# Nanobody mutations at the NosL interface

The target is the nitrous oxide reductase accessory protein NosL from Rummeliibacillus: MPENTDCAFCNMVVYQQNVPLGVFSAQAIKKTGKVVYYDDISCLLYDEVKNRETNKKYVRDYKTLNWVQAEKATYVKTSLTSPMDDGYIYFAKEVEAKNYIAKHLGTKIVPFQAVQKESVQKYQ

The starting nanobody, with both chains numbered sequentially: QVQLQESGGGLVQPGGSLRLSCAASGDIFSFFKMGWYRQSPGKQRELVATILRSGKIIHVYSVKGRFTISRENAKNAWYLQMNSLKPEDTGVYYCHAFDKYGDNSWGQGTQVTVSS

Modelled complex:
């Protein structure tokens, strides 16, 4: 990810993986082939709904910080302060998500469809 | 589009304080983000602080403990209280909003100069 990258939708800075807020970052490949970045998955999905787009999309694995396909990630709802305020973190492997929720009371695994629905609710 | 207007910039000595205000032309309760960015000479614009709709706050590390962001929904405004100012804080400060319709709004900028 380039330095000084802004979110393609909300214009907030997208933090690098070596900064705490970087764990929330997301990436999309537009139909033009352009790679764009988002401050979190909620901002990415919000942009897709508003612009009636479906793109290849990736999120950061919380454990490794590597890109993982957004639809294949396991999502955990947390009370962490995320850029779009929804508190989602992402895991490449479900076992790592289960380890996380075992250590952090009030967190839960949610399906990707629930993440999509919450992002849509922001238009209402 | 919502229009944003900054005020409160100026010249101040190191260690001094300033309070920036951002007035919005519409109801700020619909905003997902209300924030402040700054641009120093020869540098790219950077986030200073933002308030999320929930009231949760994100600060850049370099201003933690010195700057406080707040909002007044009744006045459609948010503020940046800047204490213990340093020469490194010199720059143009912009207010920014991101609303529930997906629209970004920026103010025109207000100059802050910290110099002895």
């Amino acid at each position: 990810m380039p330095e000084n990258t802004d979110c393609a939708f909300c214009n907030m800075v997208v933090y690098q993986q070596n900064v705490p807020l970087g764990v929330f970052s997301a990436q999309a490949i537009k139909k033009t082939g352009k790679v764009v970045y988002y401050d979190d998955i909620s901002c990415l999905l919000y942009d897709e709904v508003k612009n009636r787009e479906t793109n290849k999309k990736y999120v950061r694995d919380y454990k490794t910080l590597n890109w993982v396909q957004a639809e294949k990630a396991t999502y955990v709802k947390t009370s962490l302060t995320s850029p779009m305020d929804d508190g989602y973190i992402y895991f490449a492997k479900e076992v790592e998500a289960k380890n996380y929720i075992a250590k952090h009371l009030g967190t839960k695994i949610v399906p990707f469809q629930a993440v999509q629905k919450e992002s849509v609710q922001k238009y209402q | 589009q919502v229009q944003l207007q900054e005020s409160g910039g100026g010249l101040v000595q190191p260690g001094g304080s300033l309070r920036l205000s951002c007035a919005a032309s519409g109801d700020i309760f619909s905003f997902f983000k209300m924030g402040w960015y700054r641009q120093s000479p020869g540098k790219q614009r950077e986030l200073v602080a933002t308030i999320l709709r929930s009231g949760k706050i994100i600060h850049v590390y370099s201003v933690k403990g010195r700057f406080t962001i707040s909002r007044e929904n009744a006045k459609n405004a948010w503020y940046l209280q800047m204490n213990s100012l340093k020469p490194e804080d010199t720059g143009v400060y912009y207010c920014h909003a991101f609303d529930k319709y997906g629209d970004n709004s920026w103010g025109q900028g207000t100059q802050v100069t910290v110099s002895s």

All structures and binding effects here are computed predictions, not experimental measurements.

## CDR2 beside target D85

As for L52R, the binder is predicted to end up binding far worse than its parent, the starting design. Binder L52 rests against target D85, while the mutant cannot be placed reliably. Arginine beside aspartate looks attractive, but this spot may suit a compact side chain better than a long, charged one.

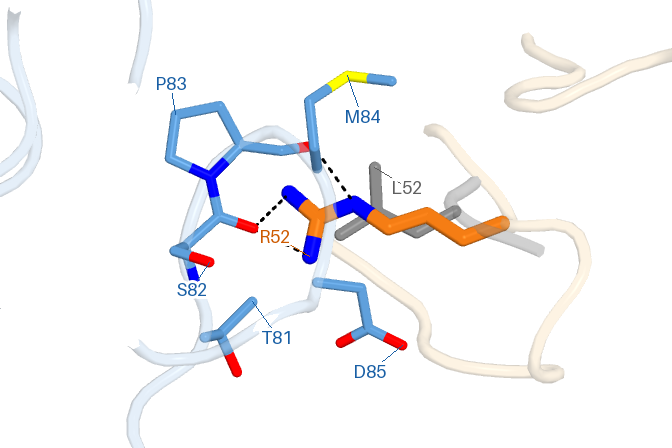
L52R near target P83, M84 and D85, with the old side chain gray, the new one orange and the target's residues blue. In every panel, a dashed line is a polar contact in that particular model; the description keeps to bonds found in a majority of the models.

R53K is evaluated for its effect on binding, and the computed call is unfavorable. Binder R53 only grazes target D85, and lysine keeps the charge, yet the docking becomes uncertain. So faint a contact does not explain the loss.

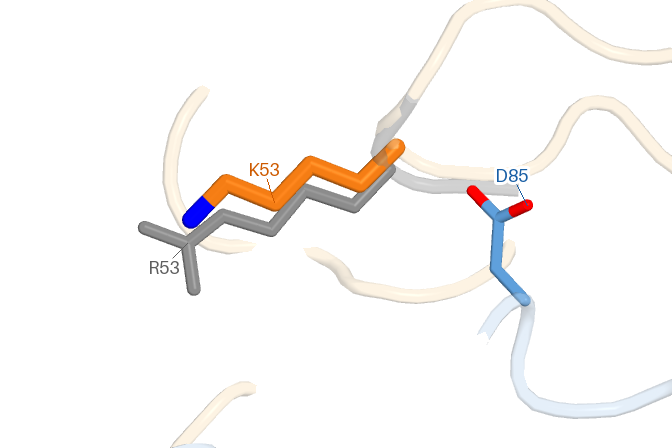
R53K beside target D85.

## The patches around target Y46, C10 and M12

Predicted binding under F32W, F98A and G102W together is severely impaired. In the parent, F32 lies against target Y46 and K122, F98 covers target F9, C10 and M84, and the G102 backbone hydrogen-bonds to Y46. No dependable complex emerges. Added bulk and lost hydrophobic surface are both plausible causes.

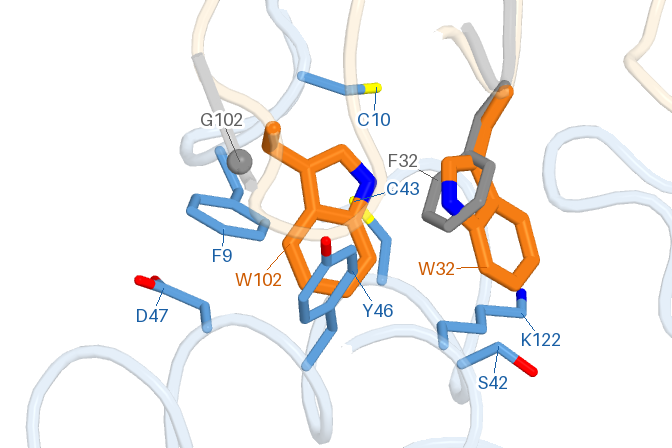
G102W and F32W laid onto the parent's pose, near target F9, C10, Y46 and K122.

With T50S and S54Y, predicted affinity falls far below the parent's. Binder T50 touches target M12, and S54 hydrogen-bonds to target D85 through both backbone and side chain. The variant's placement is unresolved. Tyrosine probably cannot reproduce serine's short reach, though T50S could also contribute.

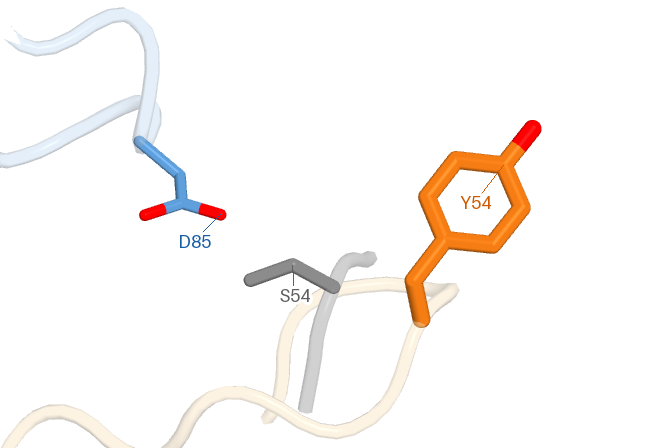
S54Y beside target D85.

As for T50L, the binder is expected to bind worse. Leucine looks like a natural replacement for threonine against target M12, but yields no trustworthy pose. Being more hydrophobic is apparently not enough here.

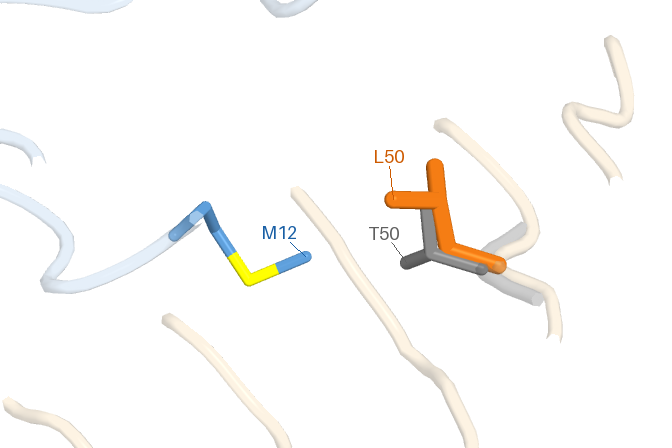
T50L beside target M12.

For F98L, the computed call is neutral. Leucine touches target F9, C10 and M84 just as phenylalanine does, suggesting that this patch needs hydrophobic cover more than a ring. Binder K33 gains contact with M84 and Y37 with target M12, while L47 leaves target V13, I58 leaves M12 and Y101 loses its backbone bond to target K50. The parent keeps F98.

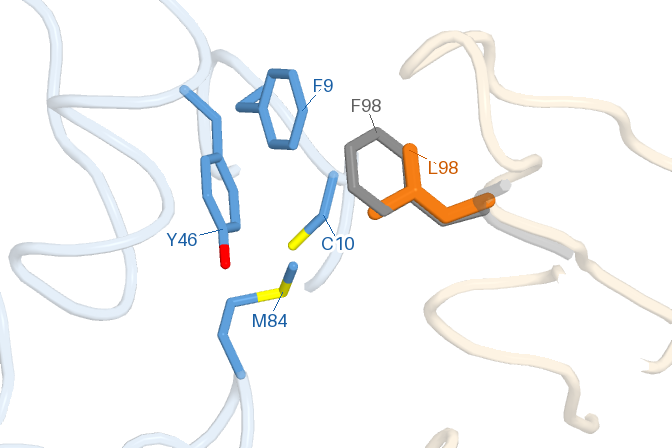
F98L among target F9, C10, Y46 and M84.

## CDR2 and the tip of CDR3

Modelled binding under L52W is heavily impaired. Leucine's contact with target D85 gives way to an uncertain docking. Arginine and tryptophan differ chemically but are both larger than leucine, so limited room is a reasonable inference.

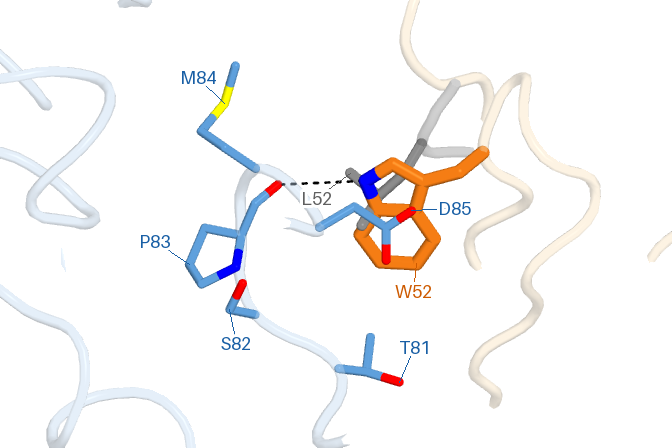
L52W along target T81 through D85.

The D99E and K100Y variant has much lower predicted affinity than the parent. Binder D99 makes no lasting target contact, and K100 bonds to target Y46 through its backbone. The mutations might disturb the loop's shape, but without a reliable complex the cause stays open.

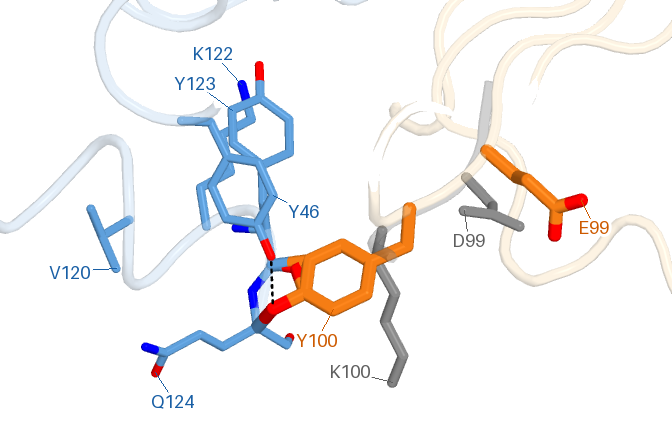
K100Y and D99E near target Y46, K122 and Y123.

As for S54H with Y101W, the binder is predicted to bind far worse. The parent's S54 bonds to target D85 and its Y101 backbone to target K50, whereas the variant has no clear binding mode. A ring at 54 again accompanies a large loss, though again with a second mutation.

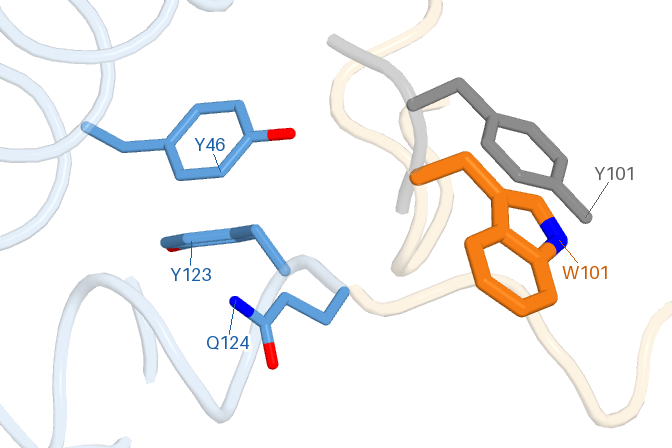
Y101W near target Y46, Y123 and Q124.

## CDR1 and the neighboring loops

F32I is evaluated next, and the computed call is favorable. Phenylalanine lies against target Y46 and K122, while isoleucine meets target M84 and Y123. The smaller, branched side chain may fit these hydrophobic neighbors better. The gain comes despite losing the S54 backbone bond to target D85 and the links from binder Y101 and D103 to target K50. This variant becomes the parent.

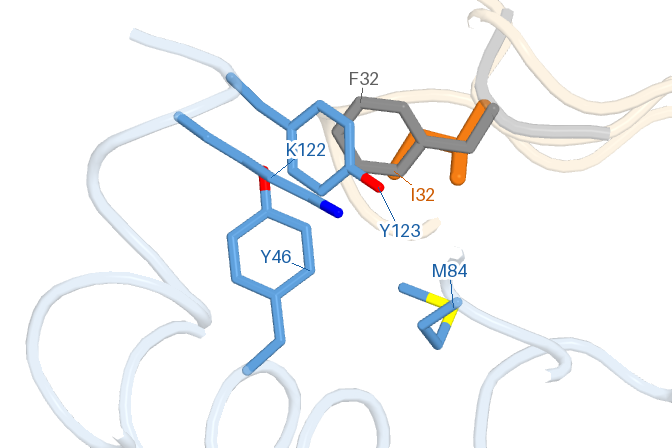
F32I among target Y46, M84, K122 and Y123.

Predicted binding under L52I, R53S and F98M is greatly impaired. In the new parent, L52 touches target D85, R53 lies against target Y123, and F98 covers target F9 and C10. Serine probably cannot reach Y123, but the variant cannot be positioned with confidence, and all three mutations remain suspects.

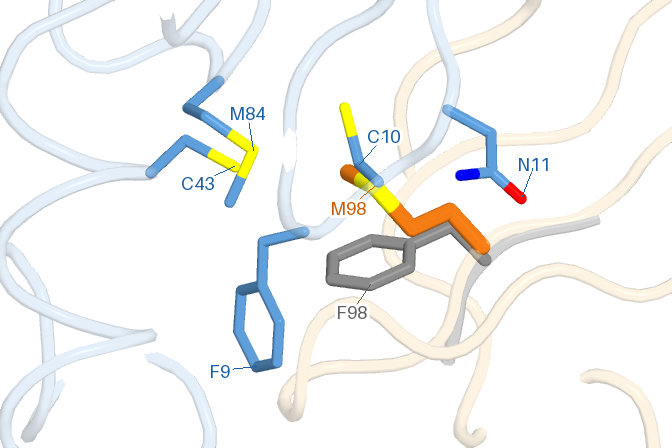
F98M laid onto the parent's pose, near target F9, C10 and M84.

With I58L, computed affinity decreases relative to the parent. Isoleucine touches target M12 and T81, while leucine keeps T81 and trades M12 for target L21. Binder Y37 and L47 pick up M12, but K33 loses contact with target C10 and W106 loses its hydrogen bond to target N11. That looser hold on the C10 loop may explain the decline.

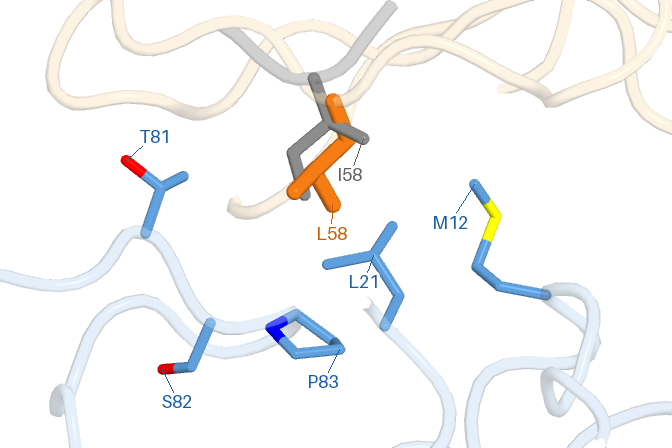
I58L among target M12, L21 and T81.

As for I32F, K33R and K100R, the binder is expected to end up binding worse. F32 returns to target Y46 and K122, keeping M84 but leaving Y123. R33 retains lysine's salt bridge to target D39 but loses M84, and R100 adds a bond to the target Q124 backbone. The links to target K50 return, while hydrogen bonds from binder H96 to target C10, and from N104 and W106 to target N11, disappear. Undoing F32I could account for the loss, though the arginines are not tested separately.

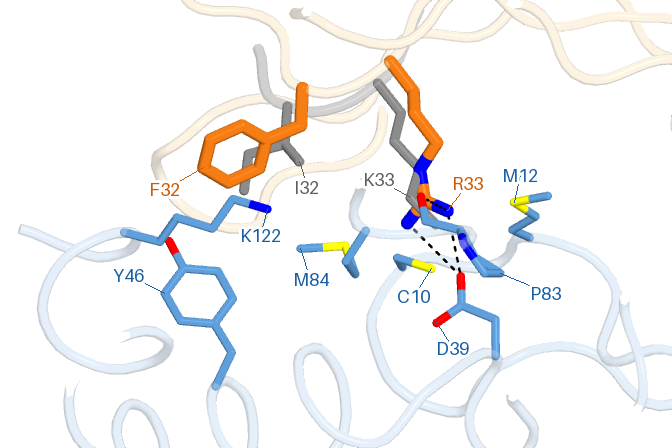
K33R and I32F near target C10, M12, D39, Y46 and M84.

For I32T with F98Y, the computed call is strongly unfavorable. Binder I32 sits against target M84 and Y123, and F98 against target F9 and C10. Each mutation brings a hydroxyl into a largely nonpolar contact, which may be why no convincing complex forms.

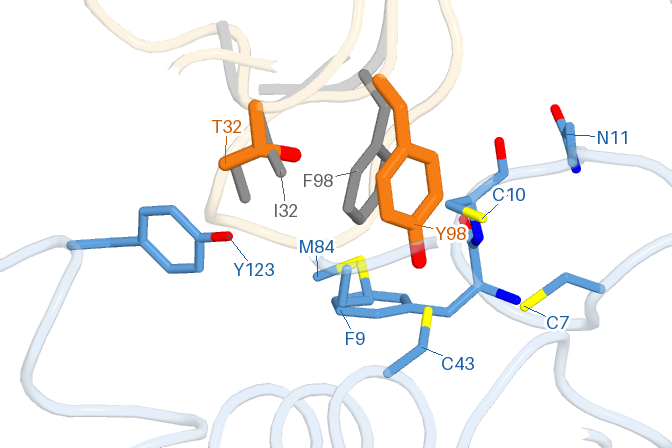
F98Y and I32T laid onto the parent's pose, near target F9, C10, M84 and Y123.

## Around target M12 and Y123

Predicted binding under T50Y, I58L and Y101N is improved. Binder T50 has no stable contact in this parent, whereas Y50 reaches target M12, as do Y37 and L47. L58 again shifts from M12 to target L21, and N101, like the tyrosine it replaces, only brushes target Y46 and K50. Binder S54 regains its backbone bond to target D85, while K56 loses a salt bridge there.

Since I58L alone is unfavorable, the gain presumably involves its companions. Perhaps Y50 covers the part of M12 that L58 vacates, although nothing isolates that effect. All three mutations carry forward.

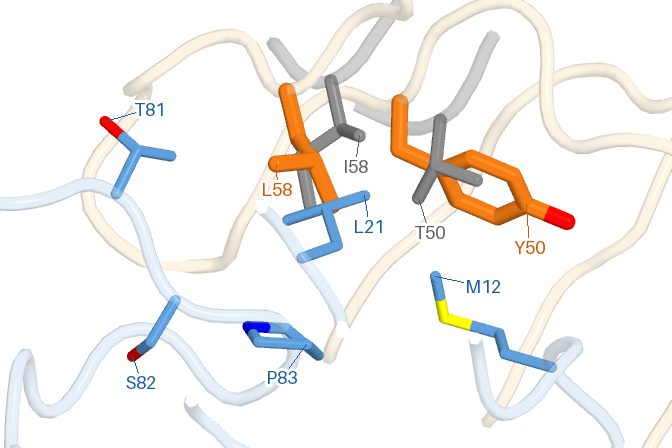
I58L and T50Y near target M12, L21 and T81.

The R53Y and N104V variant has higher predicted affinity than its parent. Binder R53 places a positive charge near target K122. Tyrosine removes that likely repulsion and hydrogen-bonds to the K122 backbone, while keeping the contact with target Y123 and the backbone bond to target D85. V104 stays against target C10 and N11 but gives up asparagine's hydrogen bonds to the target F9 backbone and N11. Position 53 offers the clearer explanation, but neither mutation is tested alone, and both are kept.

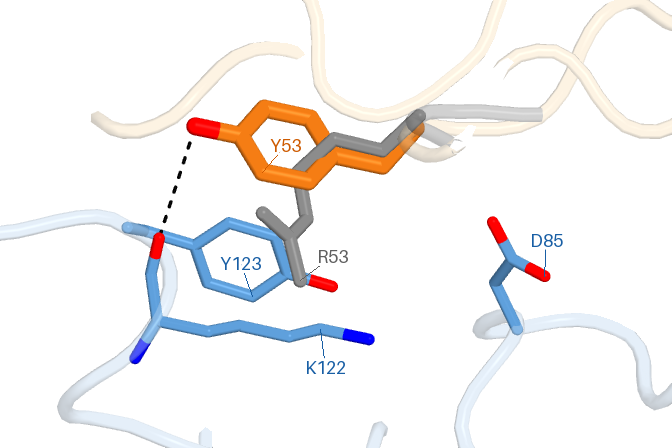
R53Y among target D85, K122 and Y123.

## What NosL wants from a binder

The best design carries F32I, T50Y, R53Y, I58L, Y101N and N104V. It has a confidently modelled interface and is predicted to bind far better than the start.

Its sequence is: QVQLQESGGGLVQPGGSLRLSCAASGDIFSFIKMGWYRQSPGKQRELVAYILYSGKILHVYSVKGRFTISRENAKNAWYLQMNSLKPEDTGVYYCHAFDKNGDVSWGQGTQVTVSS

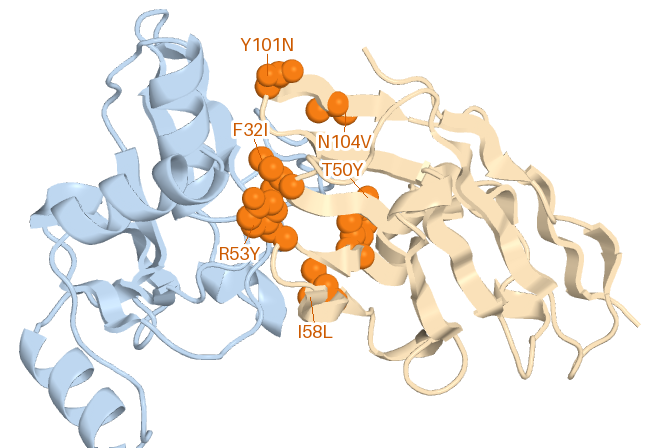
The final complex, with the target pale blue, the binder pale orange and the side chains that differ from the start as orange spheres.

The predictions favor hydrophobic cover over target F9, C10, M12, M84 and Y123. That means isoleucine at binder position 32, the only gain isolated to one mutation, and phenylalanine or leucine at 98. Y50 on M12 and L58 on L21 are supported only in combination, alongside N101. Likewise, neutral, aromatic Y53 beside K122 and Y123 is supported together with V104.

The favored designs also keep their polar anchors: binder K33 pairs with target D39, H96 bonds to the target C10 backbone, and small S54 bonds to target D85 with L52 alongside. In the final model, framework Y37, R45 and W106 add contacts to target M12, D6 and N11, respectively. The D103 salt bridge to target K50 appears dispensable.

The predictions argue against larger residues at 52, lysine at 53, leucine at 50 and I58L on its own. More tentatively, because these changes come in groups, they disfavor rings at 54, hydroxyls at 32 and 98, and bulky aromatic replacements at 100 to 102.